A single cysteine lies on a strand in the middle of this binding site, with aromatic, charged and polar side chains spread around it. The site belongs to an Lcl C-terminal domain-containing protein from Nitrospinota, and the binder is a 63-residue miniprotein with two helices.

Target sequence: MEADLLWSKNDSRQELAKWLNWDEAKAYAKACNEQKYLGYSDWRLPAKSELRNLFKNSDAYRELFLNEPKKIKQVVSNYKGGGESSFWTCETRFDSYAWKSYFPSGKELCVDPQVSTTGTSIRLVRDL

Starting binder: SAEARARAIRRLKRRLRRLRRMIIRLIRMAARAGGGRRRRLYAAIFRLLEAWSDTVDELGKHM

A model of the two together, with the target as the first chain:
């Protein structure tokens, strides 16, 4: 049986007005837990498969982002120029490299966790 | 062989270091650029990130 998930309504860009590298994303999740962000202390970065499911379920994705329709238009318009939105995951390779997922292409890249590129944020998740 | 595997790992790690330097350089350039040049730099950065990620995948075949 697959567990249900609760996604934060805002991502880290919406909350902090800045883009983060992966190390900073982990620190953000830790800080949210210490502060009981939205009343919870068990936030984590999502797995790649969890983001794939979120992206494929267009109603769930729209519900999370429809409060910001300009953001959705910007994501779509940036797609072909390498300007897609991307989201950090909890997954690593060799304890040295971190996975991120791109929307809407669904591309997943394993990258340097200390390098920040424009457009990468974190949407926190917790198990129900 | 063990020697060939070690040589492949060293080669791939050198490539990652080179790609990182290029990515960081382009990010710095993009921060000072605007308009079409910035968009072109973002596209170039993305292609380097793809190459970087492919190189990590290739490294995994030996580790």
């Amino acid at each position: 049986m697959e567990a249900d998930l609760l996604w934060s309504k805002n991502d880290s860009r919406q909350e902090l007005a800045k883009w983060l590298n992966w190390d900073e994303a982990k620190a953000y999740a830790k800080a949210c837990n210490e502060q009981k962000y939205l009343g919870y202390s068990d936030w984590r970065l999502p797995a790649k498969s969890e983001l794939r499911n979120l992206f494929k379920n267009s109603d769930a994705y729209r519900e999370l982002f429809l409060n910001e329709p300009k953001k959705i238009k910007q994501v779509v318009s940036n797609y072909k120029g390498g300007g897609e939105s991307s989201f950090w995951t909890c997954e690593t390779r060799f304890d040295s490299y971190a996975w991120k997922s791109y929307f809407p292409s669904g591309k997943e890249l394993c990258v340097d966790p200390q390098v920040s590129t424009t457009g990468t944020s974190i949407r926190l998740v917790r198990d129900l | 062989s063990a020697e060939a595997r070690a040589r492949a790992i060293r080669r791939l790690k050198r490539r990652l270091r080179r790609l990182r330097r290029m990515i960081i350089r382009l990010i710095r350039m993009a921060a000072r650029a605007g308009g079409g040049r910035r968009r072109r730099l973002y596209a170039a950065i993305f292609r380097l990130l793809e190459a970087w990620s492919d190189t990590v995948d290739e490294l995994g075949k030996h580790m």

Every structure and binding effect here is a model's prediction, and none is an experimental finding. Each mutant is built from the running best and compared with it, and replacements are always in the binder.

## Mutant 1: positions 43 and 50

The first mutant has glutamine in place of Ala43 and methionine in place of Glu50, both on helix 2. Ala43 grazes the target's Gly81, while Glu50 lies against the target's Lys107 and Leu109 and forms a salt bridge with the lysine.

It underperforms the starting design in silico by a wide margin, and the model cannot place it reliably. Methionine cannot pair with a positive charge, which may matter, but glutamine could also be too large for its spot.

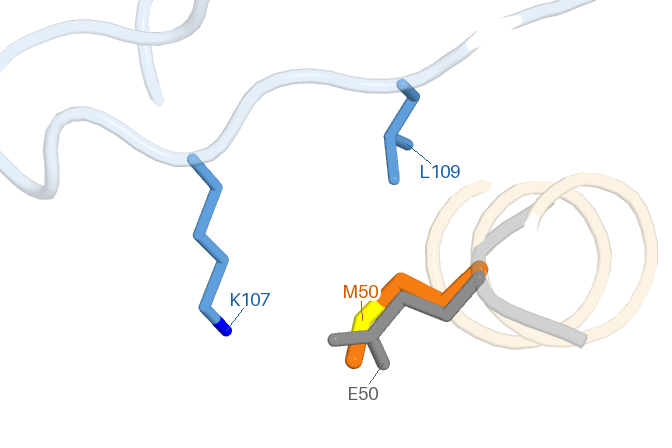
Methionine in place of Glu50 near Lys107 and Leu109, with the old side chain gray, the new one orange and the target's residues blue. Dashes in these pictures mark polar contacts in a single prediction; some don't hold up in repeat predictions, and the text doesn't count them.

## Mutant 2: position 39

Aspartate goes in place of Arg39, a helix 2 residue that only brushes the target's Gly81.

In silico, the result is a draw. Asp39 just reaches the target's Lys80 and forms no salt bridge, so this position seems too peripheral for its charge to count. The starting design stays.

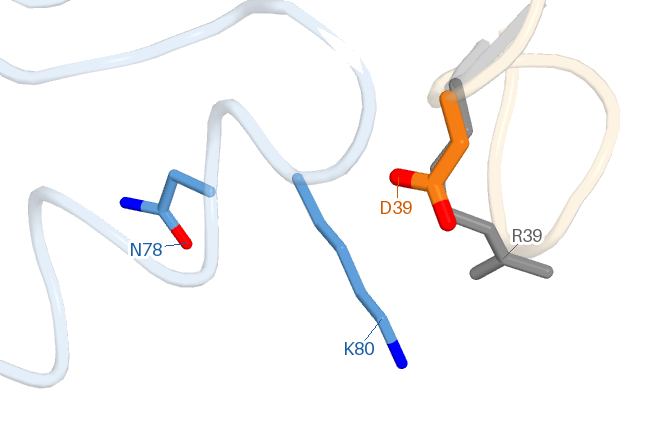
Aspartate in place of Arg39, with the target's Asn78 and Lys80.

## Mutant 3: positions 42 and 50

Here asparagine stands in place of Tyr42, which rests on the target's Thr118, and tyrosine in place of Glu50, the partner of the target's Lys107.

The pair badly underperforms in silico, with no dependable bound structure. The charge at position 50 is gone again, though so is the ring at 42, and the two effects cannot be separated.

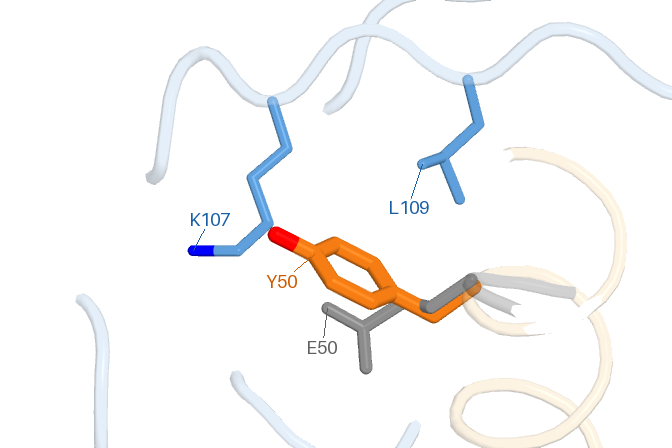
Tyrosine in place of Glu50, beside the target's Lys107 and Leu109.

## Mutant 4: positions 53 and 60

This mutant carries valine in place of Ser53 and tryptophan in place of Gly60. Ser53 sits against the target's Leu109 and Cys110 and hydrogen-bonds to the cysteine's backbone. Gly60 lightly touches the target's Arg93 and Phe94.

It heavily underperforms in silico, and its position on the target is uncertain. Valine has no hydroxyl to offer the backbone, and tryptophan adds great bulk, so either could be responsible.

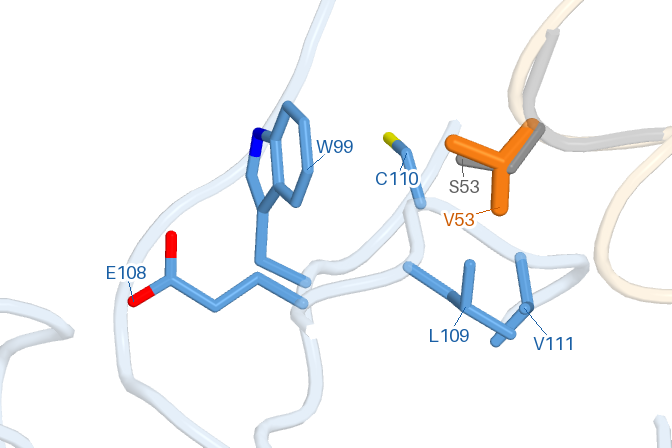
Valine in place of Ser53, laid onto the earlier design's pose near the target's Leu109, Cys110 and Val111.

## Mutant 5: position 27

On helix 1, glutamate goes in place of Ile27, which skims the target's loop at Val115, Ser116 and Thr117.

This mutant outperforms the starting design in silico and becomes the running best. Glu27 hydrogen-bonds to the target's Thr118, including its backbone. The binder's Ile23 also settles against the target's Val115, and its Tyr42 against Trp19. A loop rich in hydroxyls and backbone amides probably suits a carboxylate better than a hydrocarbon.

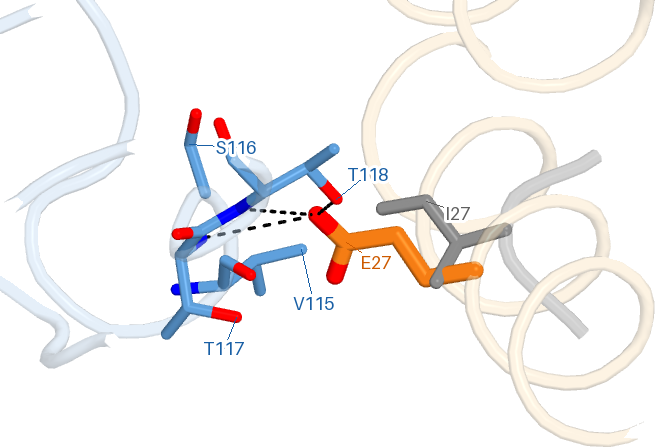
Glutamate in place of Ile27, along the target's loop from Val115 to Thr118.

## Mutant 6: positions 20 and 27

Next come alanine in place of Arg20 and valine in place of Glu27. Arg20 forms a salt bridge with the target's Asp112 and leans on Val115, while Glu27 bonds to Thr118.

The mutant underperforms sharply in silico, and the model finds no convincing way to dock it. Neither new side chain can hydrogen-bond, so helix 1 probably loses both polar anchors at once.

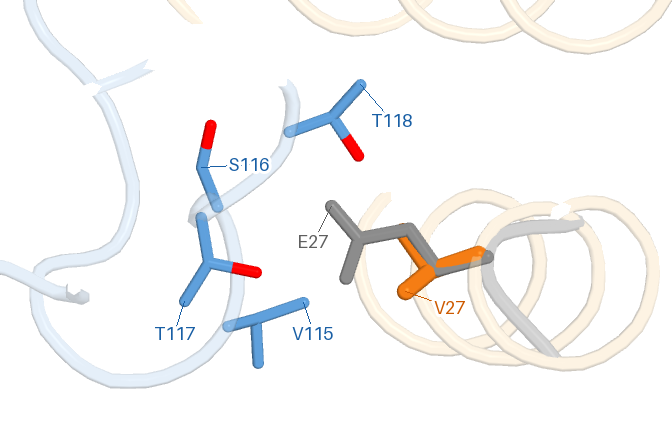
Valine in place of Glu27, laid onto the earlier design's pose beside the target's Val115 to Thr118.

## Mutant 7: positions 20 and 46

The replacements are asparagine in place of Arg20, the partner of the target's Asp112, and leucine in place of Phe46, which lies against the target's Tyr102.

In silico it underperforms by a long way, again without a trustworthy pose. Asparagine is short and uncharged, and leucine has no ring to set against tyrosine. Either loss could explain it.

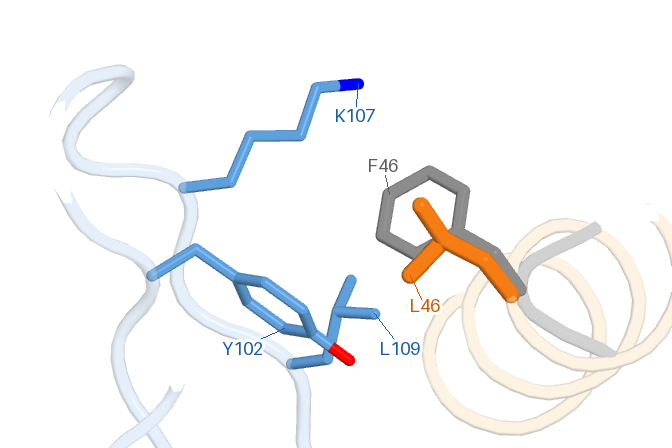
Leucine in place of Phe46, laid onto the earlier design's pose near the target's Tyr102, Lys107 and Leu109.

## Mutant 8: positions 49 and 52

Midway along helix 2, glutamate goes in place of Leu49 and serine in place of Trp52. Leu49 contacts the target's Val111, and Trp52 covers its Tyr97, Val111 and Asp112.

The combination outperforms the running best in silico, and both replacements carry forward. Glu49 keeps the Val111 contact while adding a salt bridge to the target's Lys100 and a hydrogen bond to Ser116. Ser52 only grazes the target's Cys110, and Glu27 gains a bond to Thr117. The new polar links plausibly outweigh the lost ring, though neither replacement is tested alone.

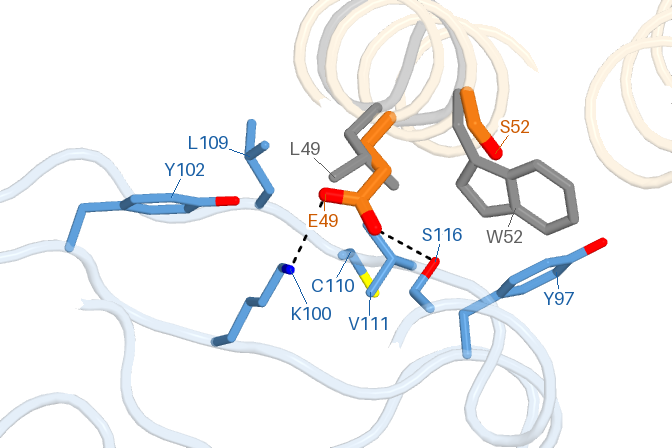
Glutamate in place of Leu49 and serine in place of Trp52, among the target's Tyr97, Lys100, Cys110, Val111 and Ser116.

## Mutant 9: positions 16 and 50

This one has isoleucine in place of Leu16, at the fringe of the target's Tyr97, and arginine in place of Glu50, which pairs with the target's Lys107.

It underperforms in silico. Ile16 meets Tyr97 more fully and Arg50 still touches Leu109, but the salt bridge disappears. The binder's Phe46 also loses the target's Lys107, and Val56 loses Arg93. A positive charge facing a lysine is the likelier cause.

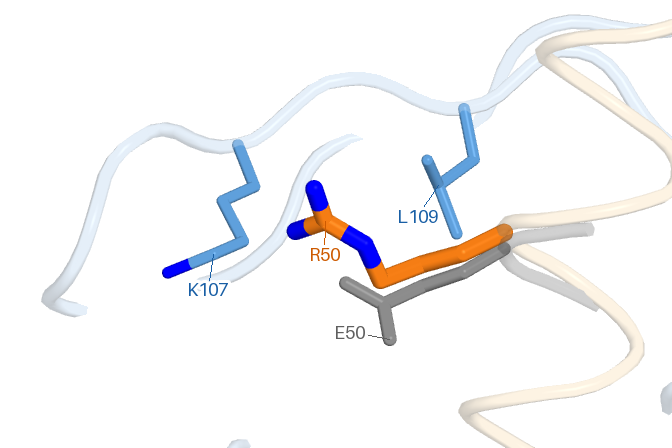
Arginine in place of Glu50, next to the target's Lys107 and Leu109.

## Mutant 10: positions 27 and 59

Alanine goes in place of Glu27, which bonds to the target's Thr117 and Thr118, and methionine in place of Leu59, which brushes the target's Phe94.

The result underperforms the running best in silico. Met59 rests on Phe94 and Leu16 on Tyr97, but Ala27 scarcely reaches the loop, and Tyr42 parts from the target's Trp19. The extra packing apparently cannot repay the lost hydrogen bonds.

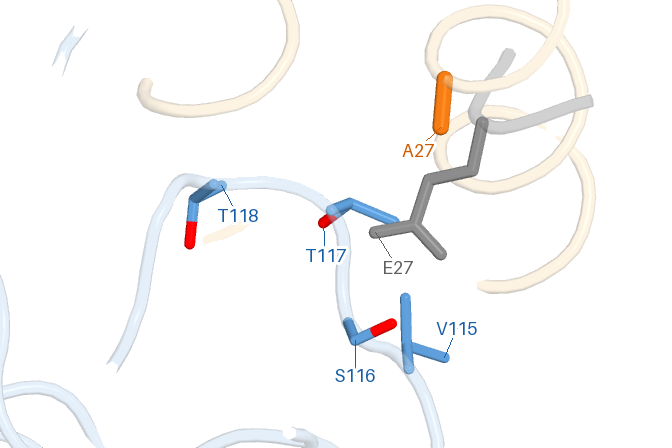
Alanine in place of Glu27, facing the target's Val115 to Thr118.

## Mutant 11: positions 50 and 60

Now proline stands in place of Glu50, the partner of the target's Lys107, and isoleucine in place of Gly60, at the edge of the target's Arg93 and Phe94.

This mutant underperforms severely in silico. Ile60 fits against both neighbours, but Pro50 keeps only the target's Leu109. Phe46 loses Lys107, and Glu49 its bond to Ser116. Besides removing the salt bridge, proline may distort helix 2.

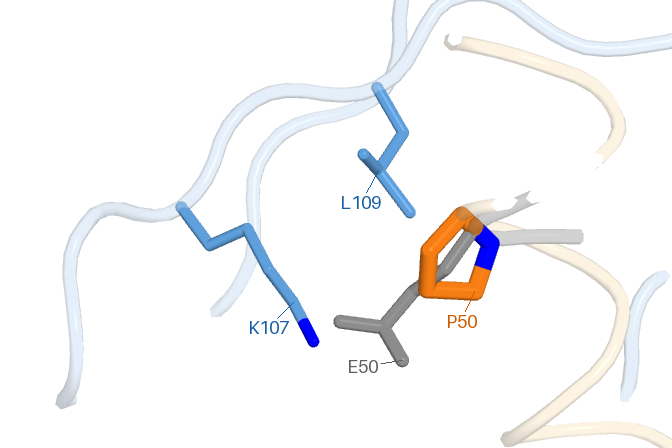
Proline in place of Glu50, with the target's Lys107 and Leu109.

## Mutant 12: position 42

The only replacement is glutamate in place of Tyr42, which touches the target's Trp19 and Thr118.

The two designs perform about equally in silico, so tyrosine stays. Glu42 holds on to Thr118 but not Trp19, and Val56 slips away from the target's Arg93. The ring at 42 appears dispensable.

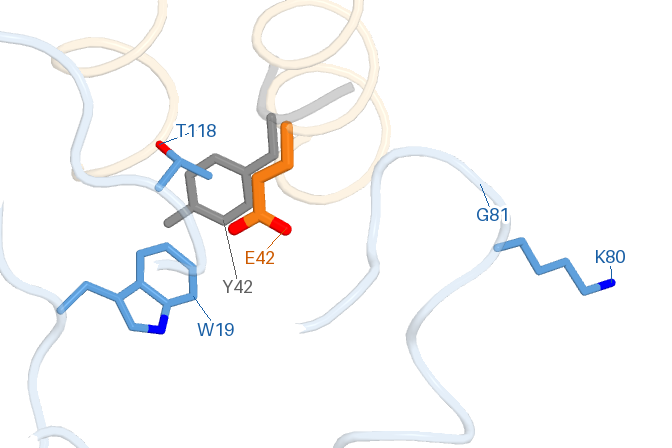
Glutamate in place of Tyr42, near the target's Trp19, Lys80, Gly81 and Thr118.

## Mutant 13: positions 45 and 57

This mutant has leucine in place of Ile45, which grazes the target's Thr118, and glutamate in place of Asp57, which forms a salt bridge with the target's Arg93.

It roughly matches the running best in silico and is not kept. Leu45 sits closer against Thr118, while Glu57 gives up the salt bridge and just reaches the target's Trp99. The effects may cancel, or both may be small.

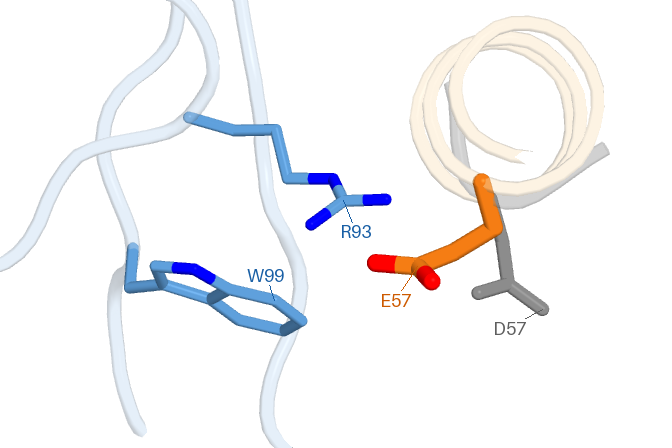
Glutamate in place of Asp57, with the target's Arg93 and Trp99.

## Mutant 14: positions 42 and 56

Aspartate goes in place of Tyr42, the neighbour of the target's Trp19 and Thr118, and isoleucine in place of Val56, which nestles among the target's Arg93, Phe94 and Tyr97.

In silico, the pair underperforms. Asp42 trades both contacts for the target's Lys80, and Ile56 exchanges Arg93 for Cys110. Aspartate may be too short to reach Thr118 as glutamate does, or isoleucine may crowd its niche. The contacts do not settle which.

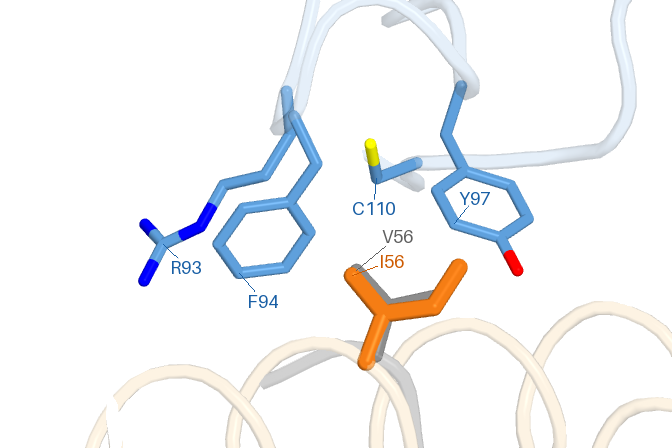
Isoleucine in place of Val56, among the target's Arg93, Phe94, Tyr97 and Cys110.

## Mutant 15: position 57

Glutamine goes in place of Asp57, the salt-bridge partner of the target's Arg93.

Performance in silico is essentially unchanged, and aspartate stays. Gln57 lies against the target's Trp99 instead. As in mutant 13, the bridge goes at no clear net cost, perhaps because water competes for charges at the rim.

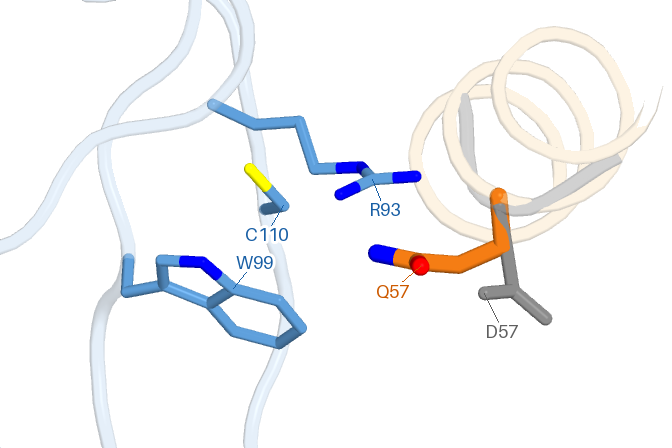
Glutamine in place of Asp57, near the target's Arg93, Trp99 and Cys110.

## Mutant 16: positions 27 and 42

Here lysine stands in place of Glu27, bonded to the target's Thr117 and Thr118, and glutamate in place of Tyr42, which contacts the target's Trp19 and Thr118.

The mutant underperforms in silico. Lys27 bonds to Thr117 and the backbone of Val115 but loses Thr118, and Glu42 merely skims the target's Gly81. Because Glu42 alone is neutral, suspicion falls on the lysine, which cannot accept hydrogen bonds from the loop as glutamate can.

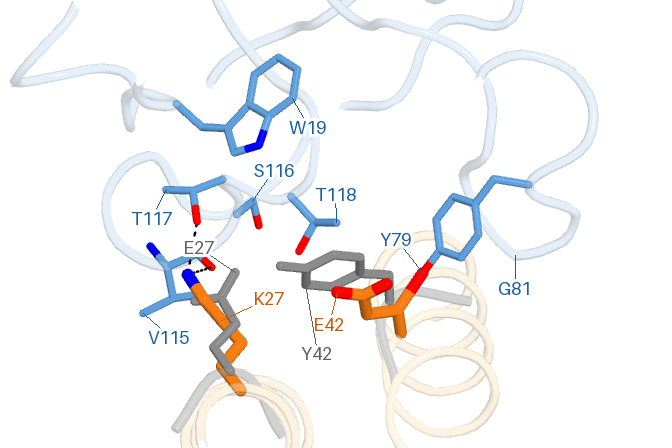
Lysine in place of Glu27 and glutamate in place of Tyr42, with the target's Trp19, Gly81 and Val115 to Thr118.

## Mutant 17: positions 24 and 52

The replacements are arginine in place of Ile24, which rests on the target's Val115, and phenylalanine in place of Ser52, which hardly reaches the target's Cys110.

This mutant outperforms the running best in silico, and both are kept. Arg24 preserves the Val115 contact, while Phe52 covers the target's Tyr97, Val111 and Asp112, as tryptophan does in the starting design. Leu16 now meets the target's Tyr97, and Arg20 lies along Asp112 and Gln114. Refilling the space at 52 is a likely reason, although Arg24 may contribute.

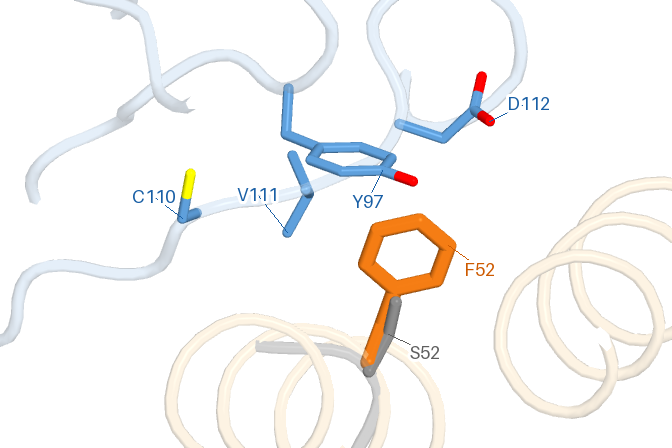
Phenylalanine in place of Ser52, against the target's Tyr97, Cys110, Val111 and Asp112.

## What the target wants

Mutant 17 is the best design overall, with Arg24, Glu27, Glu49 and Phe52 as its changes from the start. It far outperforms the starting design in silico, and its interface is predicted with confidence.

Final binder: SAEARARAIRRLKRRLRRLRRMIRRLERMAARAGGGRRRRLYAAIFRLEEAFSDTVDELGKHM

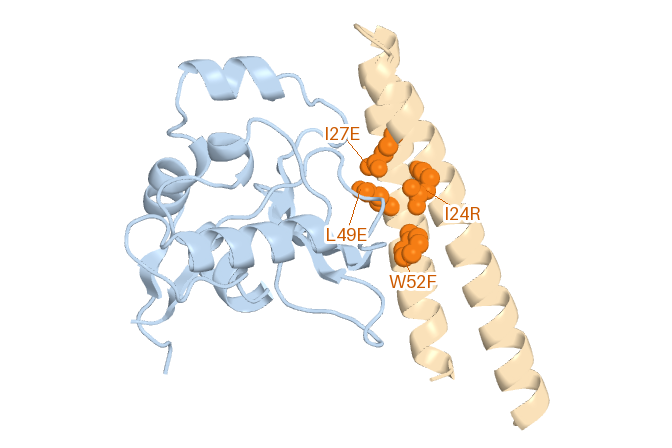
The final complex, with the target pale blue, the binder pale orange and the side chains that differ from the start as orange spheres.

The predictions favor three glutamates on the binder: Glu27 for the target's Thr117 and Thr118, Glu49 for its Lys100, Tyr102 and Ser116, and Glu50 for its Lys107. The case for Glu27 is the cleanest, since it improves the design on its own. Every mutant that loses Glu50 fares worse, though each has a second replacement.

Around these, the models favor aromatic rings at binder positions 46 and 52, facing the target's Tyr102 and Tyr97. They also favor keeping Arg20 for the target's Asp112, a small hydroxyl at 53 for the Cys110 backbone, and valine at 56 beside Phe94, all on the evidence of paired replacements. Binder positions 39 and 57 look tolerant, and 42 accepts glutamate as well as tyrosine.

The predictions argue against hydrophobic or positive side chains at 27, a neutral or positive residue at 50, and proline within helix 2. Extra packing at the rim, at 16, 59 or 60, never makes up for a lost glutamate in these models.